A lysine at the tip of a hairpin is the landmark of GcvH, the glycine cleavage system protein targeted here, from a Planctomycetota bacterium. In this family, that lysine carries the lipoyl arm that shuttles reaction intermediates between enzymes.

Target sequence: MAETRYTEKHEWARLEDDGLVTCGITQHAVDELNDLTFLDYRVAAGDTVEQGQVFGEIDSVKATSELFAPVSGTVEEINERFTSEDELPAINASPQGEGWMIKIKPSDASQHGALLDEAAYEAHCG

Starting binder, a 65-residue minibinder: SLEEVRYRVRRVLRRFIPDPDRLSDEDLLRQLEYARERFEREGKEIPREQAEYLIEEFREALRQQ

Predicted starting complex, target first:
């Protein structure tokens, strides 16, 4: 069964049945950012990332935020939809569905389970 | 801060002009005003709002120097 865990920086990480980790930003992050203007990927498919490494930056009208890799591994895919700014509202509408940003083939199986579960993440947000 | 505003302005401009890192504050502001006008003509309302916000922030930051 797929399991979603979270970072303190408001990324979600879903461990899929095929072993990939799908990642994006949470509804909390979307609510704080509001209208998005640009997603600047700093990684491409085939790149290696370390847990906590910046994989991109996302801009809204009033803010810019760095996006951090929840787990170490190889970037299997970026969501190419969001290289078009016209598609960014899908992130606002469905941040944990169609708004997924990257898929990582994890190199350290222990990292996902050490992330925050939903209850701990909600407690972190207050 | 003025540096944070410069960073964000350059992020917007990098999509349209080469090497905004070398522009003066006056040239950055001028180019940002052109970008806002471009977004308006293209009907891109949210990027236009970002540009307007940054124009105001940049002018205010420059006044406080």
């Amino acid at each position: 069964m797929a399991e979603t865990r979270y970072t303190e920086k408001h990324e979600w990480a879903r461990l899929e049945d095929d072993g990939l980790v799908t990642c994006g930003i949470t509804q909390h992050a979307v609510d704080e950012l509001n209208d998005l203007t640009f997603l600047d990927y700093r990684v491409a498919a085939g790149d290696t990332v370390e847990q906590g490494q910046v994989f991109g930056e996302i801009d809204s009208v009033k803010a810019t935020s760095e996006l951090f890799a929840p787990v170490s591994g190889t970037v299997e895919e970026i969501n190419e939809r969001f290289t078009s700014e016209d598609e960014l509202p899908a992130i606002n509408a469905s941040p944990q569905g169609e708004g997924w940003m990257i898929k990582i083939k994890p190199s350290d199986a222990s990292q996902h389970g050490a992330l925050l579960d939903e209850a701990a993440y909600e407690a972190h947000c207050g | 801060s003025l540096e944070e505003v410069r960073y964000r302005v350059r992020r917007v401009l990098r999509r349209f002009i080469p090497d905004p890192d070398r522009l003066s504050d006056e040239d950055l502001l001028r180019q940002l005003e052109y970008a806002r006008e471009r977004f308006e003509r293209e009907g891109k309302e949210i990027p236009r709002e970002q540009a307007e916000y940054l124009i105001e922030e940049f002018r205010e930051a420059l006044r406080q120097q």

All structures and binding effects described here were computed, and would need experiments to confirm them.

The lysine is the target's K62. At the start, the binder's third helix lay against it and nearby V61, T37 and D35, while the first helix reached the hairpin, F38 and the acidic D40, E57, D59 and E85. Each candidate was built from, and compared with, the best design so far, called the parent.

## Candidate 1: E49M

The binder's E49, on helix 3, rested against the target's V61, near the like charge of D35. Changing it to methionine was predicted to be neutral, and the parent stayed. M49 kept the V61 contact without the charge, while the binder's R11 lost touch with the target's T64. Relieving the repulsion was apparently not enough.

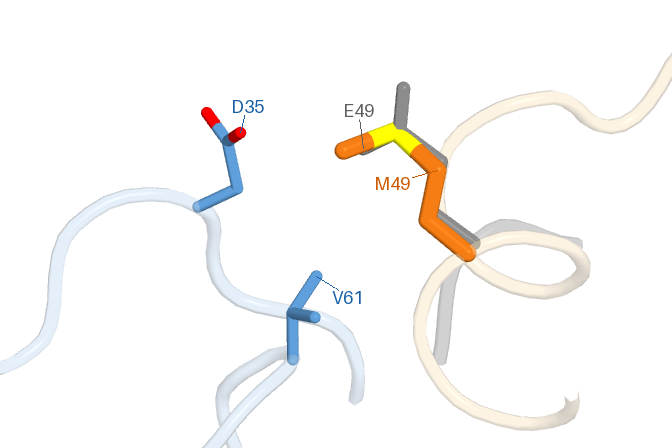
E49M beside the target's D35 and V61, with the old side chain gray, the new one orange and target residues blue. In every panel, a dashed line is a polar contact in that particular model; only those that persist from model to model count as bonds in the text.

## Candidate 2: P47L

P47, on the binder's third helix, only grazed the target's T37 and E85. With leucine there, the modelled interface improved, and this became the parent. L47 settled against both residues, probably because its longer nonpolar side chain filled space that proline could not reach.

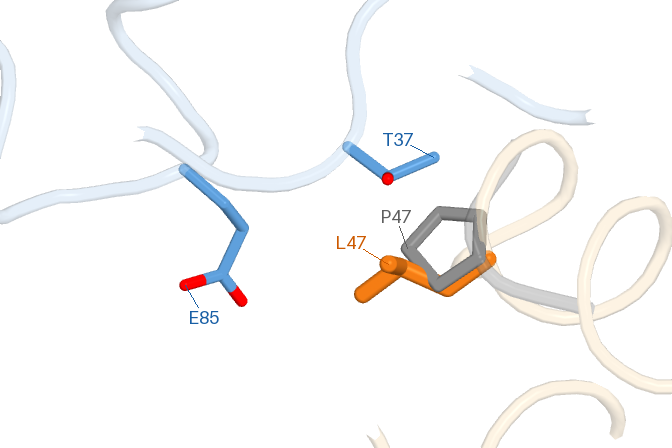
P47L with the target's T37 and E85.

## Candidate 3: R30E, I46R, L47R and A51V

The binder's I46 touched the target's D35, and L47 touched T37 and E85; R30 and A51 had no lasting contact. The combination was strongly disfavored by the calculation, which found no reliable binding arrangement. Arginine might seem suited to acidic neighbors, but it may have cost useful nonpolar contact. No single change can be blamed.

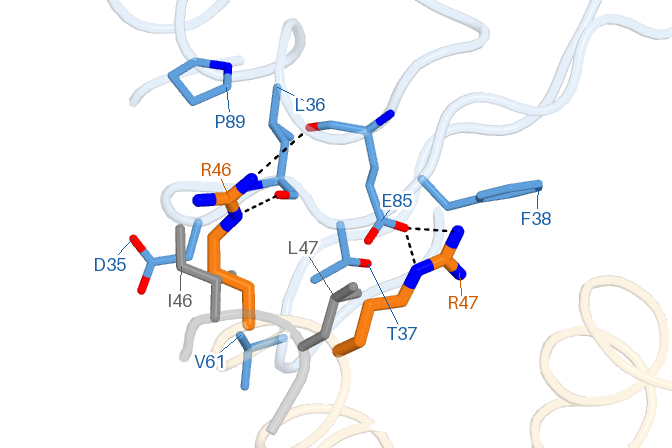
I46R and L47R near the target's D35, T37 and E85.

## Candidate 4: A35L

The binder's A35 sat on helix 2, without steady contact with the target. Leucine there was predicted to be very damaging, leaving the binder's placement uncertain. Target contacts do not explain this; perhaps the larger side chain crowded the binder's own helices.

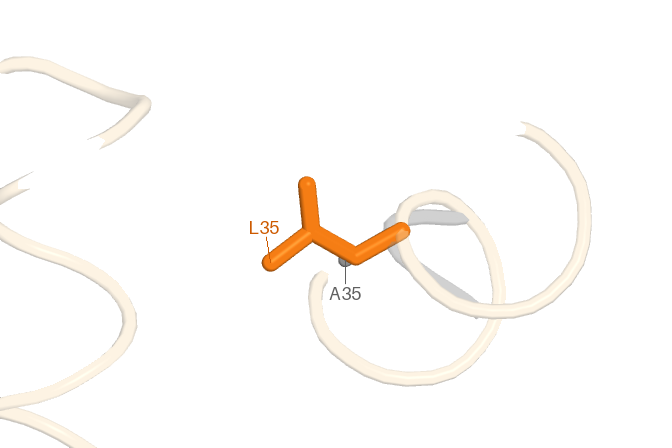
A35L, with no target residue close enough to draw.

## Candidate 5: Q50N

The binder's Q50 lay against the target's T37 and V61, hydrogen-bonding to T37 and the backbone of S60. Shortening it to asparagine was predicted to be highly deleterious, and no dependable complex emerged. Asparagine offers the same amide on a chain one carbon shorter, so reach probably matters here.

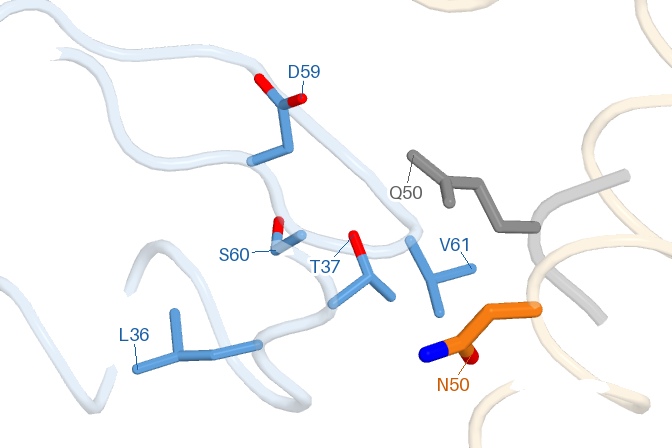
Q50N among the target's T37, S60 and V61.

## Candidate 6: K44N, L47F, E49K and Y53H

In the parent, the loop residue K44 formed a salt bridge with the target's E85. L47 met T37 and E85, E49 met V61, and Y53 covered V61 and K62. Replacing them together was predicted to be very harmful, and the binder could not be placed with confidence. Losing the salt bridge while reshaping helix 3's contact face may have been too much, though the effects cannot be separated.

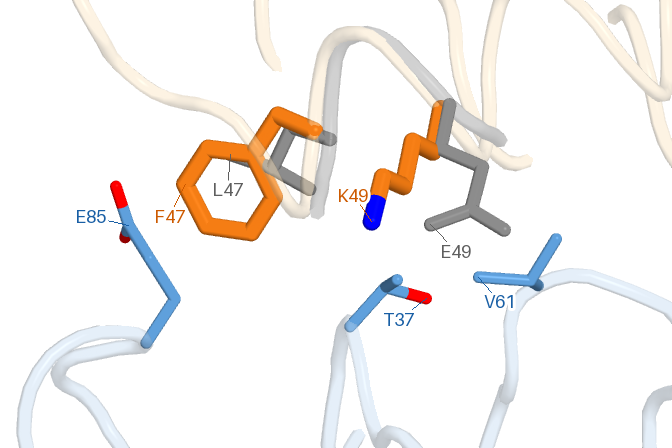
L47F and E49K with the target's T37, V61 and E85.

## Candidate 7: K44Y, I46R, Q50V and Y53E

These changes replaced the binder's K44, paired with the target's E85; I46, against D35; Q50, bonded to T37 and S60; and Y53, over V61 and K62. The calculation heavily disfavored the set and gave no trustworthy complex. Valine cannot supply glutamine's side-chain hydrogen bonds, a plausible contributor among several.

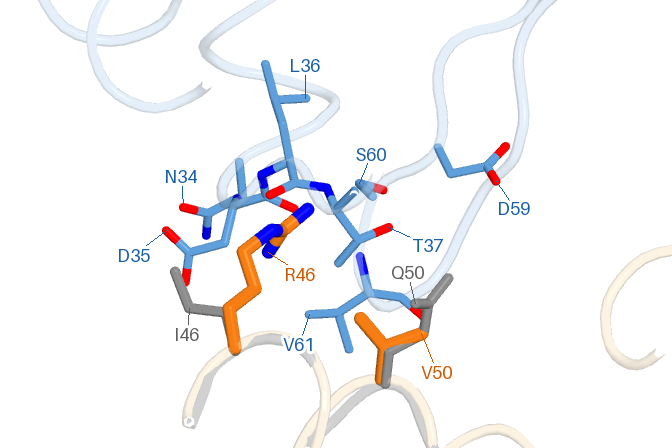
I46R and Q50V near the target's D35, T37, S60 and V61.

## Candidate 8: Y34I and F58L

Neither Y34 on the binder's second helix nor F58 on its third held a contact with the target. The pair of changes was predicted to be tolerated, with no gain, so the parent was kept. The new residues also stayed clear of the target, although the binder's R15 lost its salt bridge to E85.

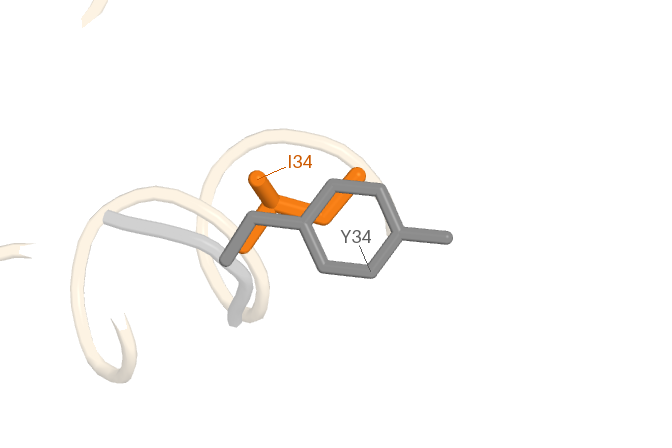
Y34I, with no target residue within drawing distance.

## Candidate 9: R22A, L23G, E49M and F58L

Of these binder residues, only E49 engaged the target, at V61 and close to D35. R22 and L23 sat in a loop, and F58 on helix 3. Together the changes were predicted to be advantageous, and all were carried forward.

M49 again touched V61, and the others made no steady contact. Since E49M alone and F58L with Y34I had made little difference, the loop changes or the combination may have helped, but the contacts do not show how.

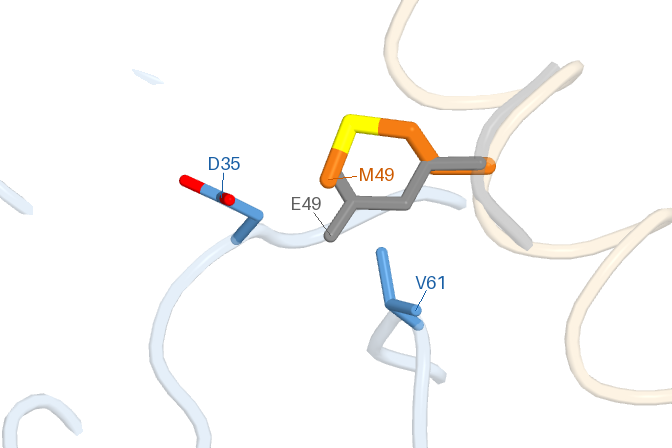
E49M next to the target's D35 and V61.

## Candidate 10: R15A and Q50E

The binder's R15 leaned on the target's F38 and paired with E85, while Q50 bonded to T37 and S60. With both replaced, the modelled interface deteriorated sharply. The binder took a different position, with A15 out of contact and E50 against the target's A63. Removing a positive charge and adding a negative one probably suited this acidic surface poorly, and glutamate cannot donate hydrogen bonds as glutamine does.

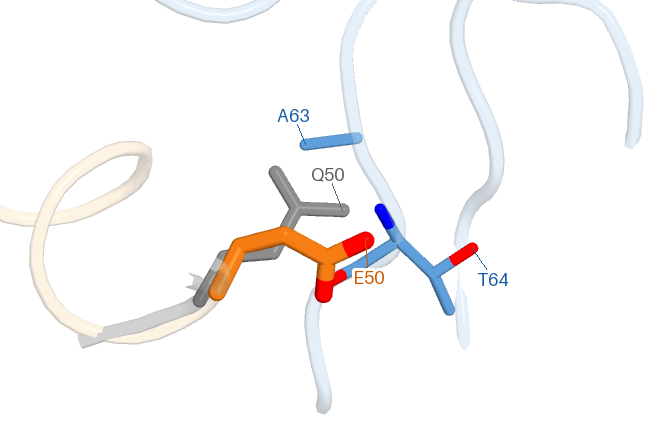
Q50E with the target's A63 and T64.

## Candidate 11: L29I

L29, on the binder's second helix, had no steady partner on the target. Isoleucine there was strongly disfavored by the calculation. I29 made no contact either, but the binder's Y7 lost its hold on the target's R42 and E57. Branching near the backbone may have shifted this parent's helices, though the contacts do not establish a cause.

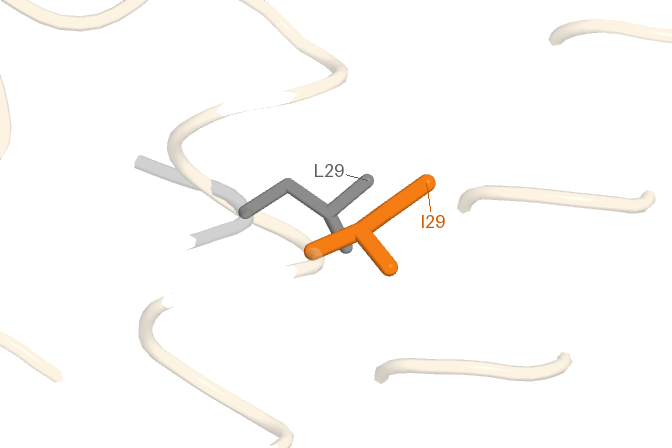
L29I, with no target residue near enough to show.

## Candidate 12: Y7L

On helix 1, the binder's Y7 lay against the target's E57 and hydrogen-bonded to it and R42. Leucine was predicted to be severely damaging. L7 made no lasting contact, presumably lacking both the reach and the hydroxyl. The binder's R11 also lost its salt bridge to D40, and a new one from R15 to D59 did not compensate.

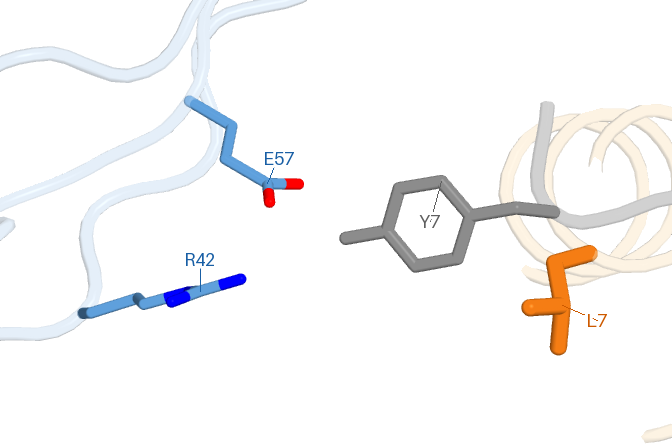
Y7L beside the target's R42 and E57.

## Candidate 13: Y53W

The binder's Y53 rested on the target's V61 and K62 at the hairpin tip. Enlarging it to tryptophan was predicted to be very harmful. W53 touched the same residues, but the binder's R8 lost hydrogen bonds to the backbone of S60 and A63. The bulkier ring may have altered how the hairpin sat against the binder.

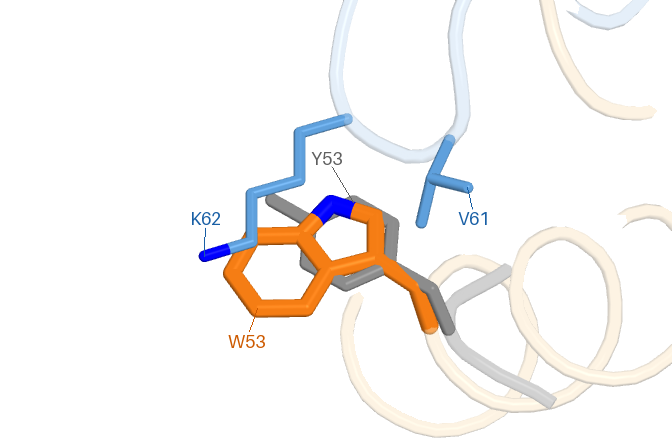
Y53W against the target's V61 and K62.

## Candidate 14: R11H

The binder's R11 formed salt bridges with the target's D40, E57 and D59, despite the nearby positive charge of R42. With histidine, the modelled interface deteriorated greatly. H11 hydrogen-bonded to D59 and touched T64, while the binder's Y7 came away from R42 and E57. A shorter, mostly uncharged side chain probably could not span the acidic cluster.

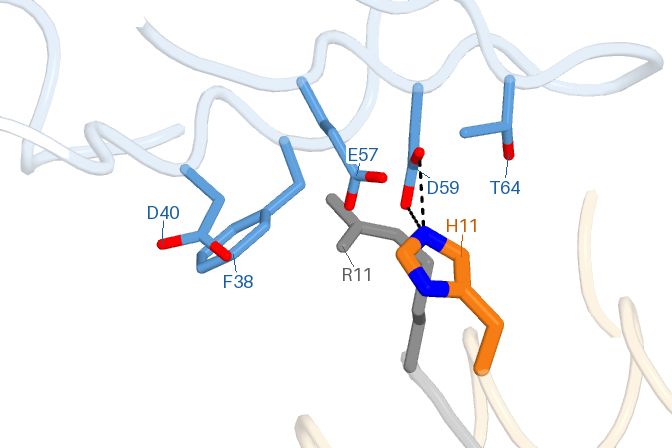
R11H among the target's F38, D40, E57, D59 and T64.

## Candidate 15: D19G and I46P

D19 sat in a binder loop without steady target contact, and I46, at the start of helix 3, touched the target's D35. The pair was predicted to be beneficial and became the parent. G19 stayed off the target, and P46 only brushed D35, L36, T37 and V61. Proline often suits a helix's first turn and glycine can ease a loop, so the gain may lie in the binder's shape. Neither change was tried alone.

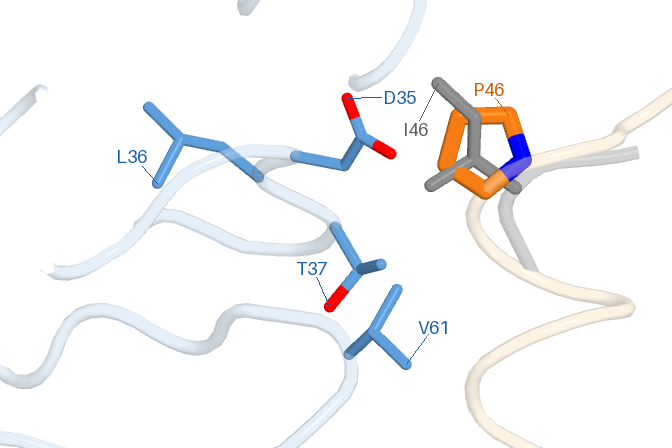
I46P near the target's D35, L36, T37 and V61.

## Candidate 16: I17V, G23L, E56G and E57Q

The binder's I17 and G23 lay in a loop, and its E56 and E57 on helix 3, all without lasting target contact. This set was predicted to be highly deleterious. The replacements made no contact either, yet the binder's Y7 lost its hydrogen bonds and R11 left the target's F38. Glycine within a helix or the altered loop may have unsettled the fold.

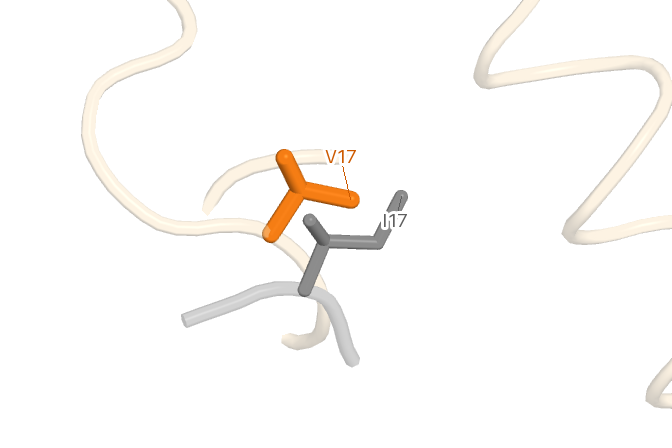
I17V, with no target residue close enough to appear.

## Candidate 17: R11L

In this parent, the binder's R11 touched the target's F38 and T64 as well as bridging D40, E57 and D59. The calculation strongly disfavored leucine in its place. L11 merely skimmed E57, and Y7's hydrogen bonds disappeared, although the binder's R15 reached D59 and F16 met F38. As with histidine, the likely problem was the loss of a long, positive side chain.

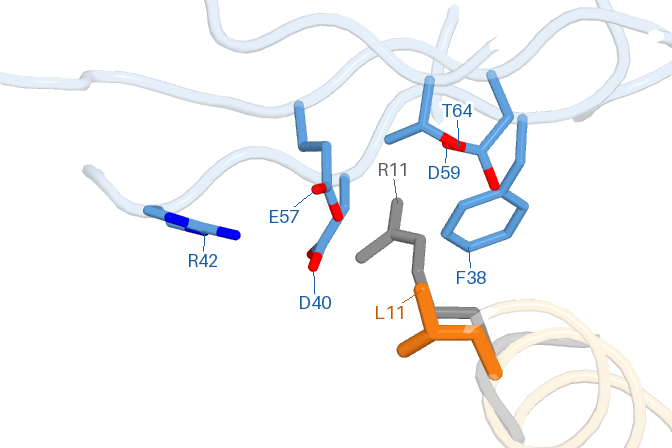
R11L with the target's F38, D40, R42, E57, D59 and T64.

## Candidate 18: L29I

The binder's L29, still without steady target contact, was changed to isoleucine again, now alongside G19 and P46. This time the change was predicted to be harmless, though no better, and the parent stayed. I29 remained off the target. The binder's V12 and F16 gained contact with F38, while K44 lost its salt bridge to E85. The contrast with candidate 11 suggests that this position's effect depends on the surrounding sequence.

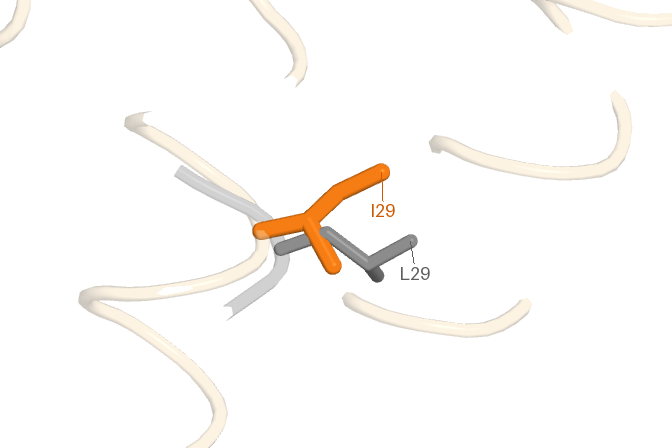
L29I, with no target residue in drawing range.

## What the target wants

The best design was candidate 15, carrying D19G, R22A, L23G, I46P, P47L, E49M and F58L. Its interface was modelled with confidence, and the calculation favored it far above the start.

Final sequence: SLEEVRYRVRRVLRRFIPGPDAGSDEDLLRQLEYARERFEREGKEPLRMQAEYLIEELREALRQQ

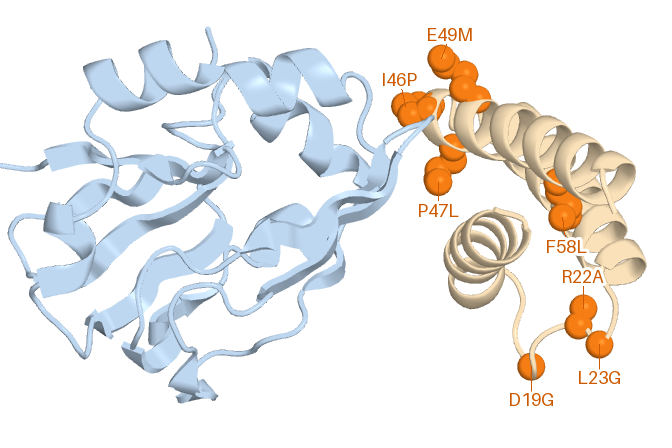
The final complex, with the target pale blue, the binder pale orange and side chains that differ from the start as orange spheres.

On the binder's first helix, the predictions favor a long, positive R11 facing the target's D40, E57 and D59, with Y7 hydrogen-bonding to R42 and E57. The binder's R15 and K44 add positive charge beside the target's E85, though neither was changed alone.

On the third helix, they favor Q50 for its reach to the target's T37 and S60 backbone, L47 against T37 and E85, and tyrosine over tryptophan at position 53, against V61 and K62. Methionine at binder position 49 fits beside V61 but brought no predicted gain alone, and P46 was favored only as tested, together with G19.

The predictions argue against shortening Q50, removing R11's charge and length, or trading Y7 for leucine. They also advise care away from the interface, where added bulk at binder position 35 was enough to undo the modelled complex.